Recognizing an ArpU family regulator with a helical minibinder

A protein surface that mixes charges, exposed backbone and hydrophobic groups poses a problem of compensation: a binder must cover the nonpolar parts while replacing the water it strips from the polar ones. Such a site lay on an ArpU family transcriptional regulator from Lactobacillales, represented here by what may be a single domain. All structures and binding effects described are model predictions, not experimental findings.

Target sequence: MTEKKLVIRTEHFLKYELNTFIDCAGRKREEVKPANLKNYVFLPSNYPESLIIYDRVTYCIAKAISEVENLPQKPYQSILIYYYLDKLYVYEVQKKIGYSNSRFRVFKRRAIDEFTHYFNFYVEKEGLSSIIELVN

Starting binder, 72 residues: DDDDEKELEEAIEKFMKMLSEFIEIVEFYRKAKKSGEISEAEEKYLKRIIRKWAKRLLKLLLRIILMRKRLQ

Backbone model:
Amino acid sequence: MTEKKLVIRTEHFLKYELNTFIDCAGRKREEVKPANLKNYVFLPSNYPESLIIYDRVTYCIAKAISEVENLPQKPYQSILIYYYLDKLYVYEVQKKIGYSNSRFRVFKRRAIDEFTHYFNFYVEKEGLSSIIELVN
Amino acid sequence: DDDDEKELEEAIEKFMKMLSEFIEIVEFYRKAKKSGEISEAEEKYLKRIIRKWAKRLLKLLLRIILMRKRLQ
């Protein structure tokens, strides 16, 4: 049972907590990618509350990633997937999106901002606002 | 050093919380297996969860050990 709300800086969450939530929900990284979101089936309500919370927060992660912009000139979703989910090195991400280090840093910031907005939106929709919030 | 000691205390608190939650998950699995009302798919999934939680708890414990060494 959570005694107090977790308020976490978004980049810290993406770097250090993202994979913990996915793993603790018993999920694979592929399951939170936009292409696989339609296959997301929630845990039954009789499972331990802590597992249900991890699973619902993991769903919010997946929904937030799916909502983030992904255009050739705005490759924000791709950055979230490649850099934070897949843990690719910066040079590998830069090659995949086709941009310089300075552009990557700007796009990463914008990706983090969009993710913060959508994650908190879906957390509220799932009734988890008392549990977790991301801040920049 | 005060910031480092606070960070260590927070890591220990997180570890203890996750450990308590892990114990509840293991007990849930044991009860489900004892009842015989667990499907093959459910057992496979719960075993995967238990492995992943154990791995995450071990990583956090190792981080705590390393943080304590740096404070010495």

The binder's first helix lay against target Pro48, Ser50 and Leu51. Its second ran past target Thr20, Asp23, Cys24 and the loop at Gly26. Each mutant was made from, and compared with, the best design so far. Because binder substitutions came in threes, their individual roles could only be inferred.

The first mutant combined E21R, F28R and R56S. Binder Glu21 had touched target Ser50, Phe28 had covered target Asn46, Tyr47 and Pro48, and Arg56 had bonded to target Thr20 and Asp23. The predicted effect was strongly negative. No reliable binding arrangement emerged, so the cause could not be traced.

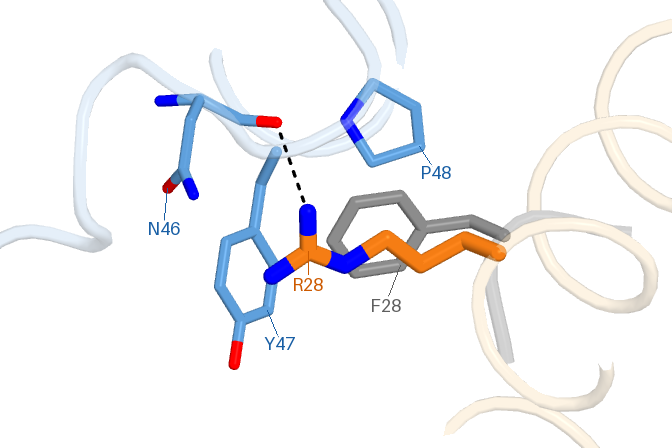
F28R beside target Asn46, Tyr47 and Pro48, with the old side chain gray, the new one orange and target residues blue. The close-ups each come from a single predicted structure, whose polar contacts are dashed; the description keeps to bonds found in a majority of the models.

I25K, F28W and I49G altered Phe28 again, along with two binder isoleucines resting on target Leu51. Here too the predicted effect was strongly negative. Trp28 added a hydrogen bond to the backbone of target Asn46, but Lys25 and Gly49 only grazed the target, probably leaving its leucine poorly covered.

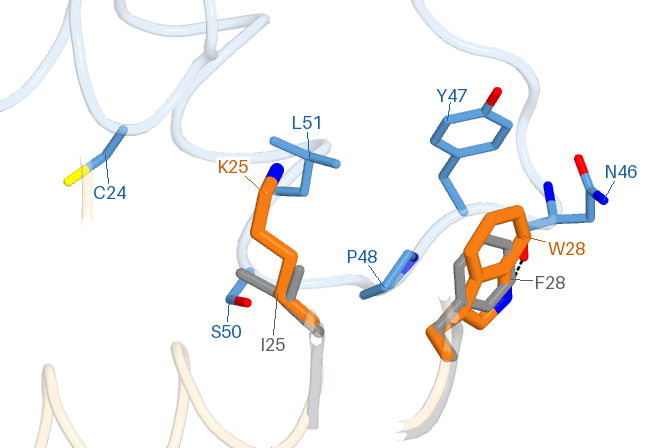
F28W and I25K near target Tyr47, Pro48 and Leu51.

M18A, E21R and I49G replaced the binder's marginally engaged Met18 and its contacts with target Ser50 and Leu51. A large negative effect was predicted. Arg21 formed a salt bridge with target Glu3, which apparently could not offset losses such as the side chain at 49.

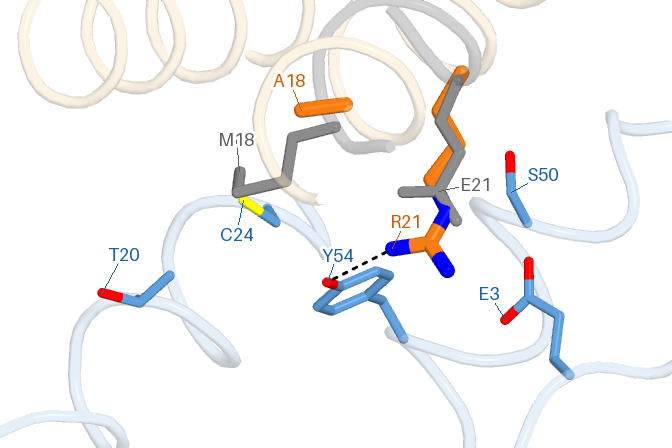
E21R and M18A near target Glu3, Ser50 and Tyr54.

E21D, K52N and W53M came next. Besides Glu21, they removed binder Lys52, paired with target Asp23, and Trp53, which spanned target Cys24, Leu51 and Tyr54. The predicted effect was neutral, and the starting design was retained. Asp21 hydrogen-bonded to target Tyr54, Asn52 bonded to the backbone of target Asp23, and Met53 kept only target Cys24. New contacts may have balanced those lost.

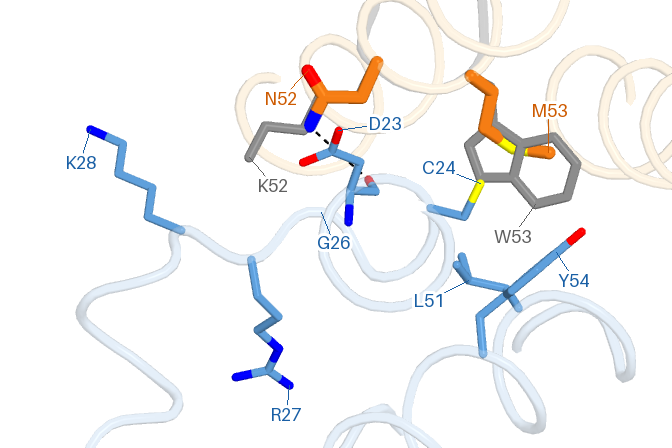
K52N and W53M near target Asp23, Cys24 and Leu51.

In R48K, I49G and R56K, the binder gave up Arg48, bonded to the backbone of target Gly26, Ile49 on target Leu51, and Arg56 beside target Asp23. The prediction was sharply negative. Lys56 preserved the salt bridge, but Gly49 made no lasting contact and Lys48 sat near target Lys28, suggesting both lost packing and repulsion.

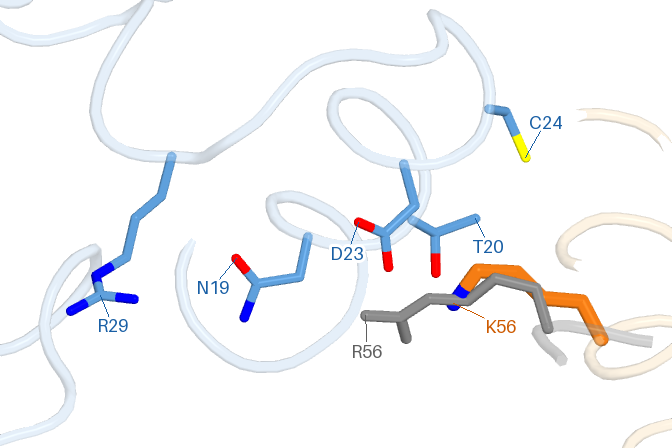
R56K beside target Thr20 and Asp23.

I25M, L46I and K52E changed binder residues touching target Pro48 and Leu51, Tyr47, and Asp23, respectively. Their predicted effect was strongly negative. Ile46 kept its contact, whereas Met25 lost most of its packing and Glu52 faced target Asp23, where two carboxylates would be expected to repel.

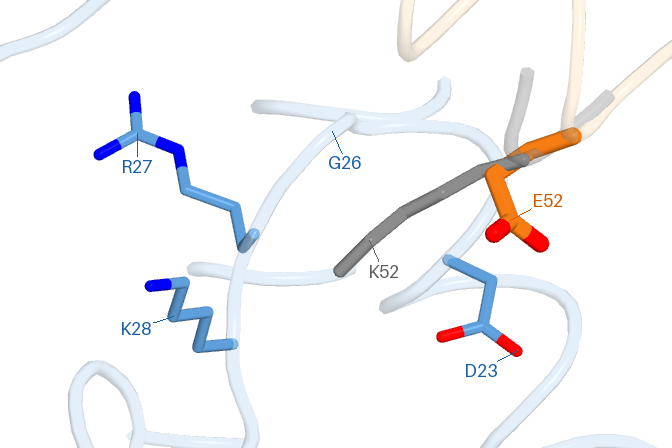
K52E near target Asp23 and Arg27.

K14E, F28L and R56K replaced the binder's salt-bridge partners for target Glu17 and Asp23, and its ring over the target's Tyr47 loop. Again the model predicted a large negative effect. Both bridges disappeared, and the smaller Leu28 reached only target Tyr47. Any of these losses could have contributed.

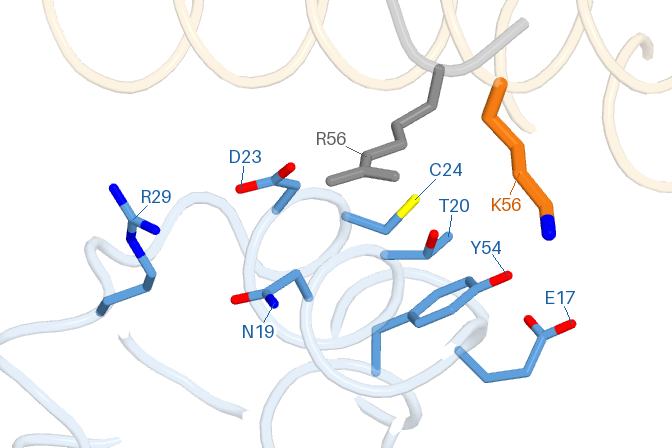
R56K near target Thr20, Asp23 and Cys24.

D4L, I49V and W53M involved binder Asp4, which had no persistent contact, Ile49 on target Leu51, and the broadly packed Trp53. The predicted effect was positive, and this became the best design so far. Leu4 remained unengaged, Val49 held target Leu51, and Met53 lay on target Cys24. Binder Glu21 gained a hydrogen bond to target Tyr54, and binder Glu24 reached target Pro48. Smaller side chains may have let the first helix settle closer.

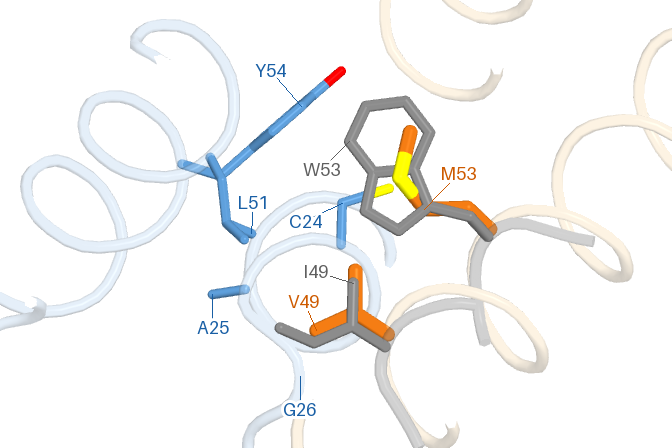
I49V and W53M near target Cys24, Leu51 and Tyr54.

On that background, F28W, E42Q and R56L altered binder Phe28 on target Tyr47 and Pro48, Glu42 at the fringe of target Tyr47, and Arg56 bonded to target Thr20 and Asp23. The predicted effect was negligible, and the mutant was set aside. Trp28 bonded to the backbone of target Asn46, Gln42 stayed peripheral, and Leu56 packed against target Thr20. The arginine's salt bridge thus seemed dispensable in this combination.

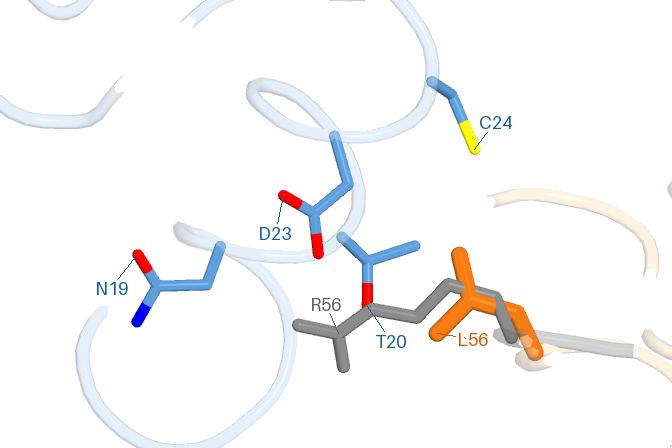
R56L beside target Thr20 and Asp23.

K14H, V49M and K52Q exchanged the binder's partners for target Glu17, Leu51 and Asp23. The predicted effect proved strongly negative. Met49 spread onto target Gly26 and Leu43, and Gln52 made backbone hydrogen bonds, but both original salt bridges vanished. Several neighboring contacts also slipped, perhaps because methionine crowded the interface.

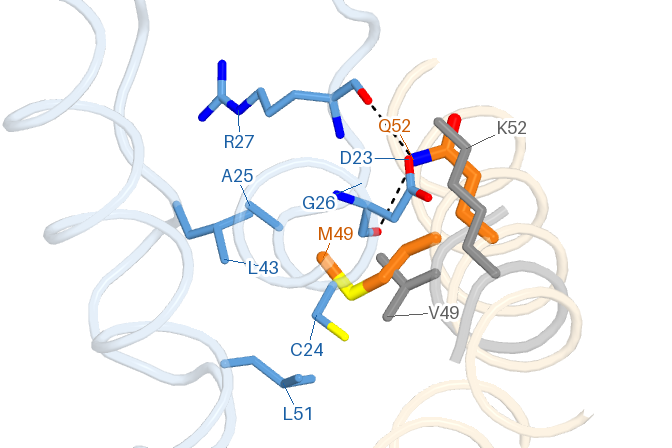
K52Q and V49M near target Asp23, Gly26 and Leu51.

E21L, I25M and K52Y replaced binder Glu21, now bonded to target Tyr54, Ile25 on target Pro48 and Leu51, and Lys52 at target Asp23. A strongly negative effect was computed. All three new residues packed against the target, but none reproduced the polar bonds, suggesting that packing alone was insufficient.

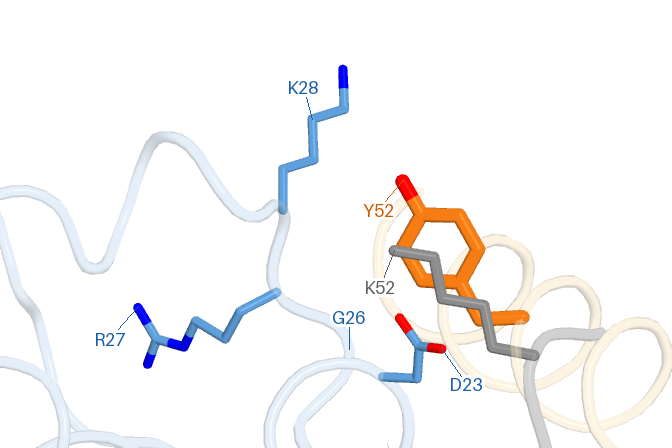
K52Y near target Asp23 and Gly26.

E21N, E24D and F28L shortened three residues of the binder's first helix, which had engaged target Tyr54, Ser50 and the Tyr47 loop. The predicted effect was negative. Asn21 retained the bond to target Tyr54, but Asp24 lost contact and Leu28 touched only target Pro48. Reach probably mattered along this face.

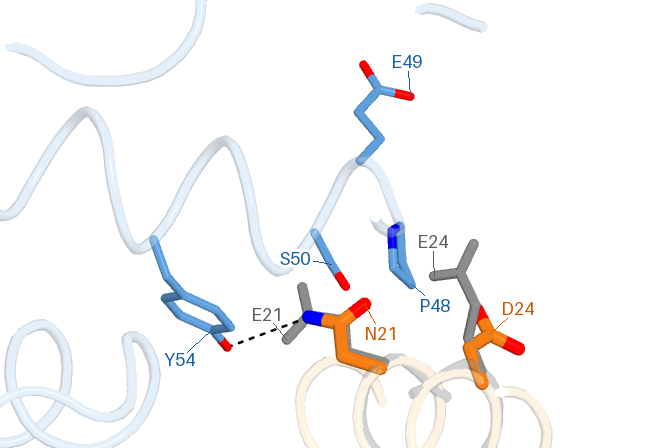
E21N and E24D near target Pro48, Ser50 and Tyr54.

E42F, R48S and R56H changed the binder's peripheral Glu42 and the arginines bonded to target Gly26 and Asp23. This combination also had a negative predicted effect. Phe42 packed on target Tyr47 and His56 hydrogen-bonded to target Asp23, but Ser48 made no steady contact and binder Lys52 lost its salt bridge. The losses presumably outweighed the gains.

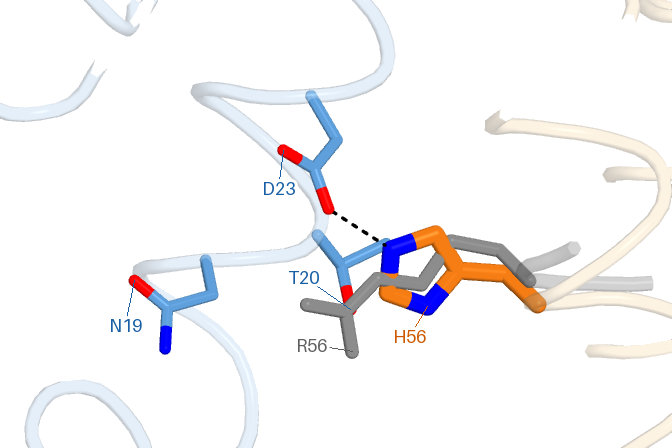
R56H beside target Thr20 and Asp23.

E21H, E24R and R48A replaced the binder's hydrogen-bond partners for target Tyr54, Ser50 and Gly26. The effect was predicted to be strongly negative. His21 merely packed on target Ser50, Arg24 brushed target Pro48, and Ala48 was disengaged. Losing all three bonds was a plausible cause.

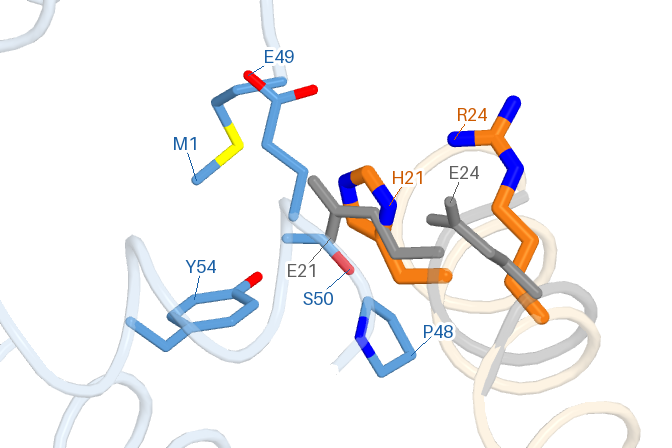
E21H and E24R near target Pro48, Ser50 and Tyr54.

K52N, K55R and R56L altered binder Lys52 and Arg56, both paired with target Asp23, and the unengaged Lys55. The predicted effect was positive, making this the best design so far. Arg55 took over the salt bridge, Asn52 bonded to the backbone of that aspartate, and Leu56 covered target Thr20. K52N and R56L had each appeared in neutral mutants, so the gain may have come from Arg55 or from this division of labor.

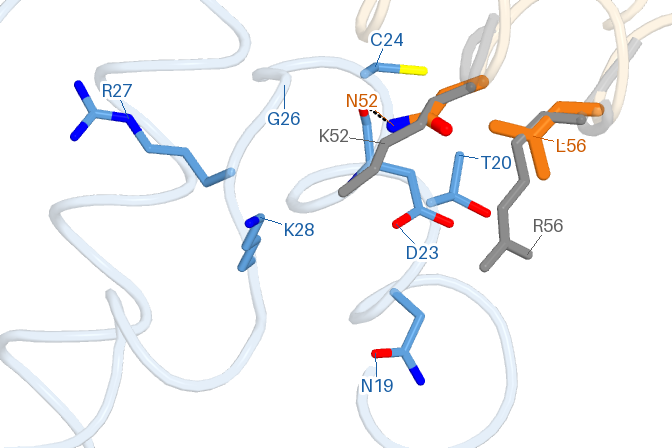
R56L and K52N near target Thr20 and Asp23.

E21F, E24M and L56Y then replaced the binder glutamates bonded to target Tyr54 and Ser50, and the leucine on target Thr20. The predicted effect was large and negative. Both new rings packed, but Met24 scarcely made contact, and the two hydrogen bonds and binder Arg55's salt bridge were lost. Hydrophobic bulk seemed a poor replacement.

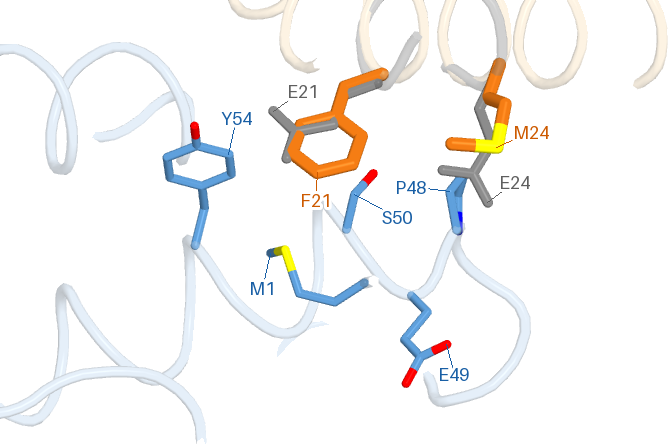
E21F and E24M near target Ser50 and Tyr54.

E21V, E42K and Y45E removed binder Glu21, Glu42, by now bonded to target Tyr47, and Tyr45, which bonded to the backbone of target Ala25 and packed against target Gly26, Leu43 and Tyr47. The prediction was strongly negative. Val21 touched only target Ser50, while Lys42 and Glu45 hardly engaged. A carboxylate was probably ill suited to the ring's largely nonpolar seat.

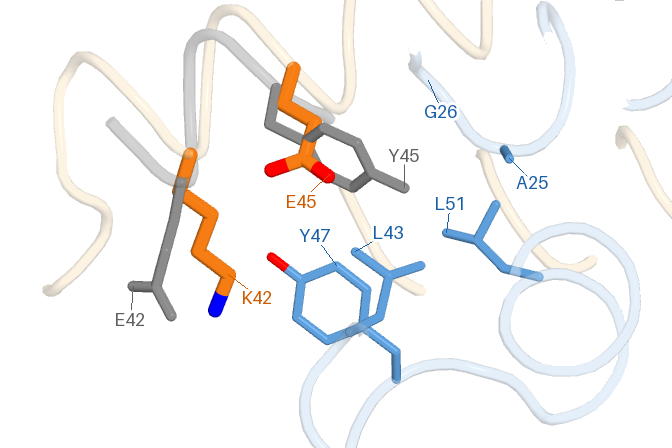
Y45E and E42K near target Ala25, Leu43 and Tyr47.

A32N, Y45D and L56N changed the binder's unengaged Ala32, the same central Tyr45, and Leu56 on target Thr20. A negative effect was predicted. Asn32 and Asp45 made no lasting contact. Asn56 hydrogen-bonded to target Thr20 and Asp23, apparently too little to repay the missing tyrosine.

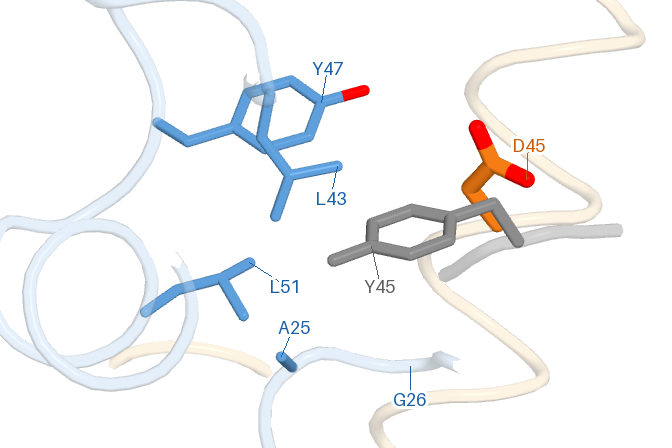
Y45D near target Ala25, Leu43 and Tyr47.

The best design overall therefore carried D4L, I49V, K52N, W53M, K55R and R56L. Its predicted binding was far better than that of the start, and its interface was modelled with confidence.

Final binder: DDDLEKELEEAIEKFMKMLSEFIEIVEFYRKAKKSGEISEAEEKYLKRVIRNMARLLLKLLLRIILMRKRLQ

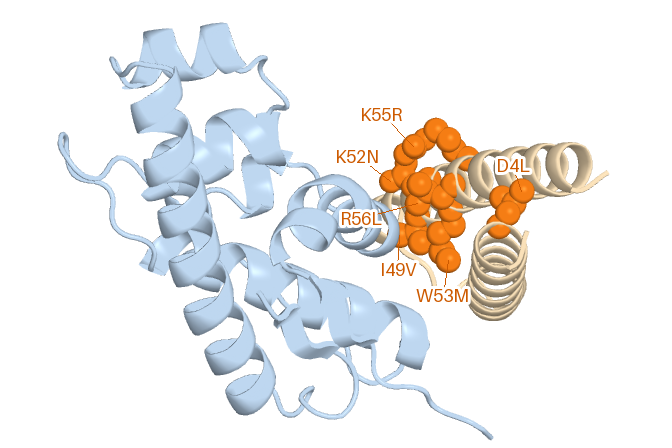
The final complex, with the target pale blue, the binder pale orange and the side chains that differ from the start as orange spheres.

Read together, the predictions favored a fitted hydrophobic center. Binder Ile25 and Val49 covered target Leu51, aromatic rings at 28 and 45 met the target's Tyr47 loop with support from Leu46, and Met53 sufficed on target Cys24. Around this center they favored carboxylates at binder 21 and 24 for target Tyr54 and Ser50, Lys14 for target Glu17, and Arg48 for the backbone of target Gly26. Target Asp23 was best served by binder Asn52 and Arg55, with Leu56 on the nearby Thr20.

The predictions disfavored mutants with glycine or methionine at binder 49, lysine or methionine at 25, leucine at 28, acids at 45 or 52, or nonpolar or basic residues at 21. Since no substitution was tested alone, these preferences were best supported where they recurred.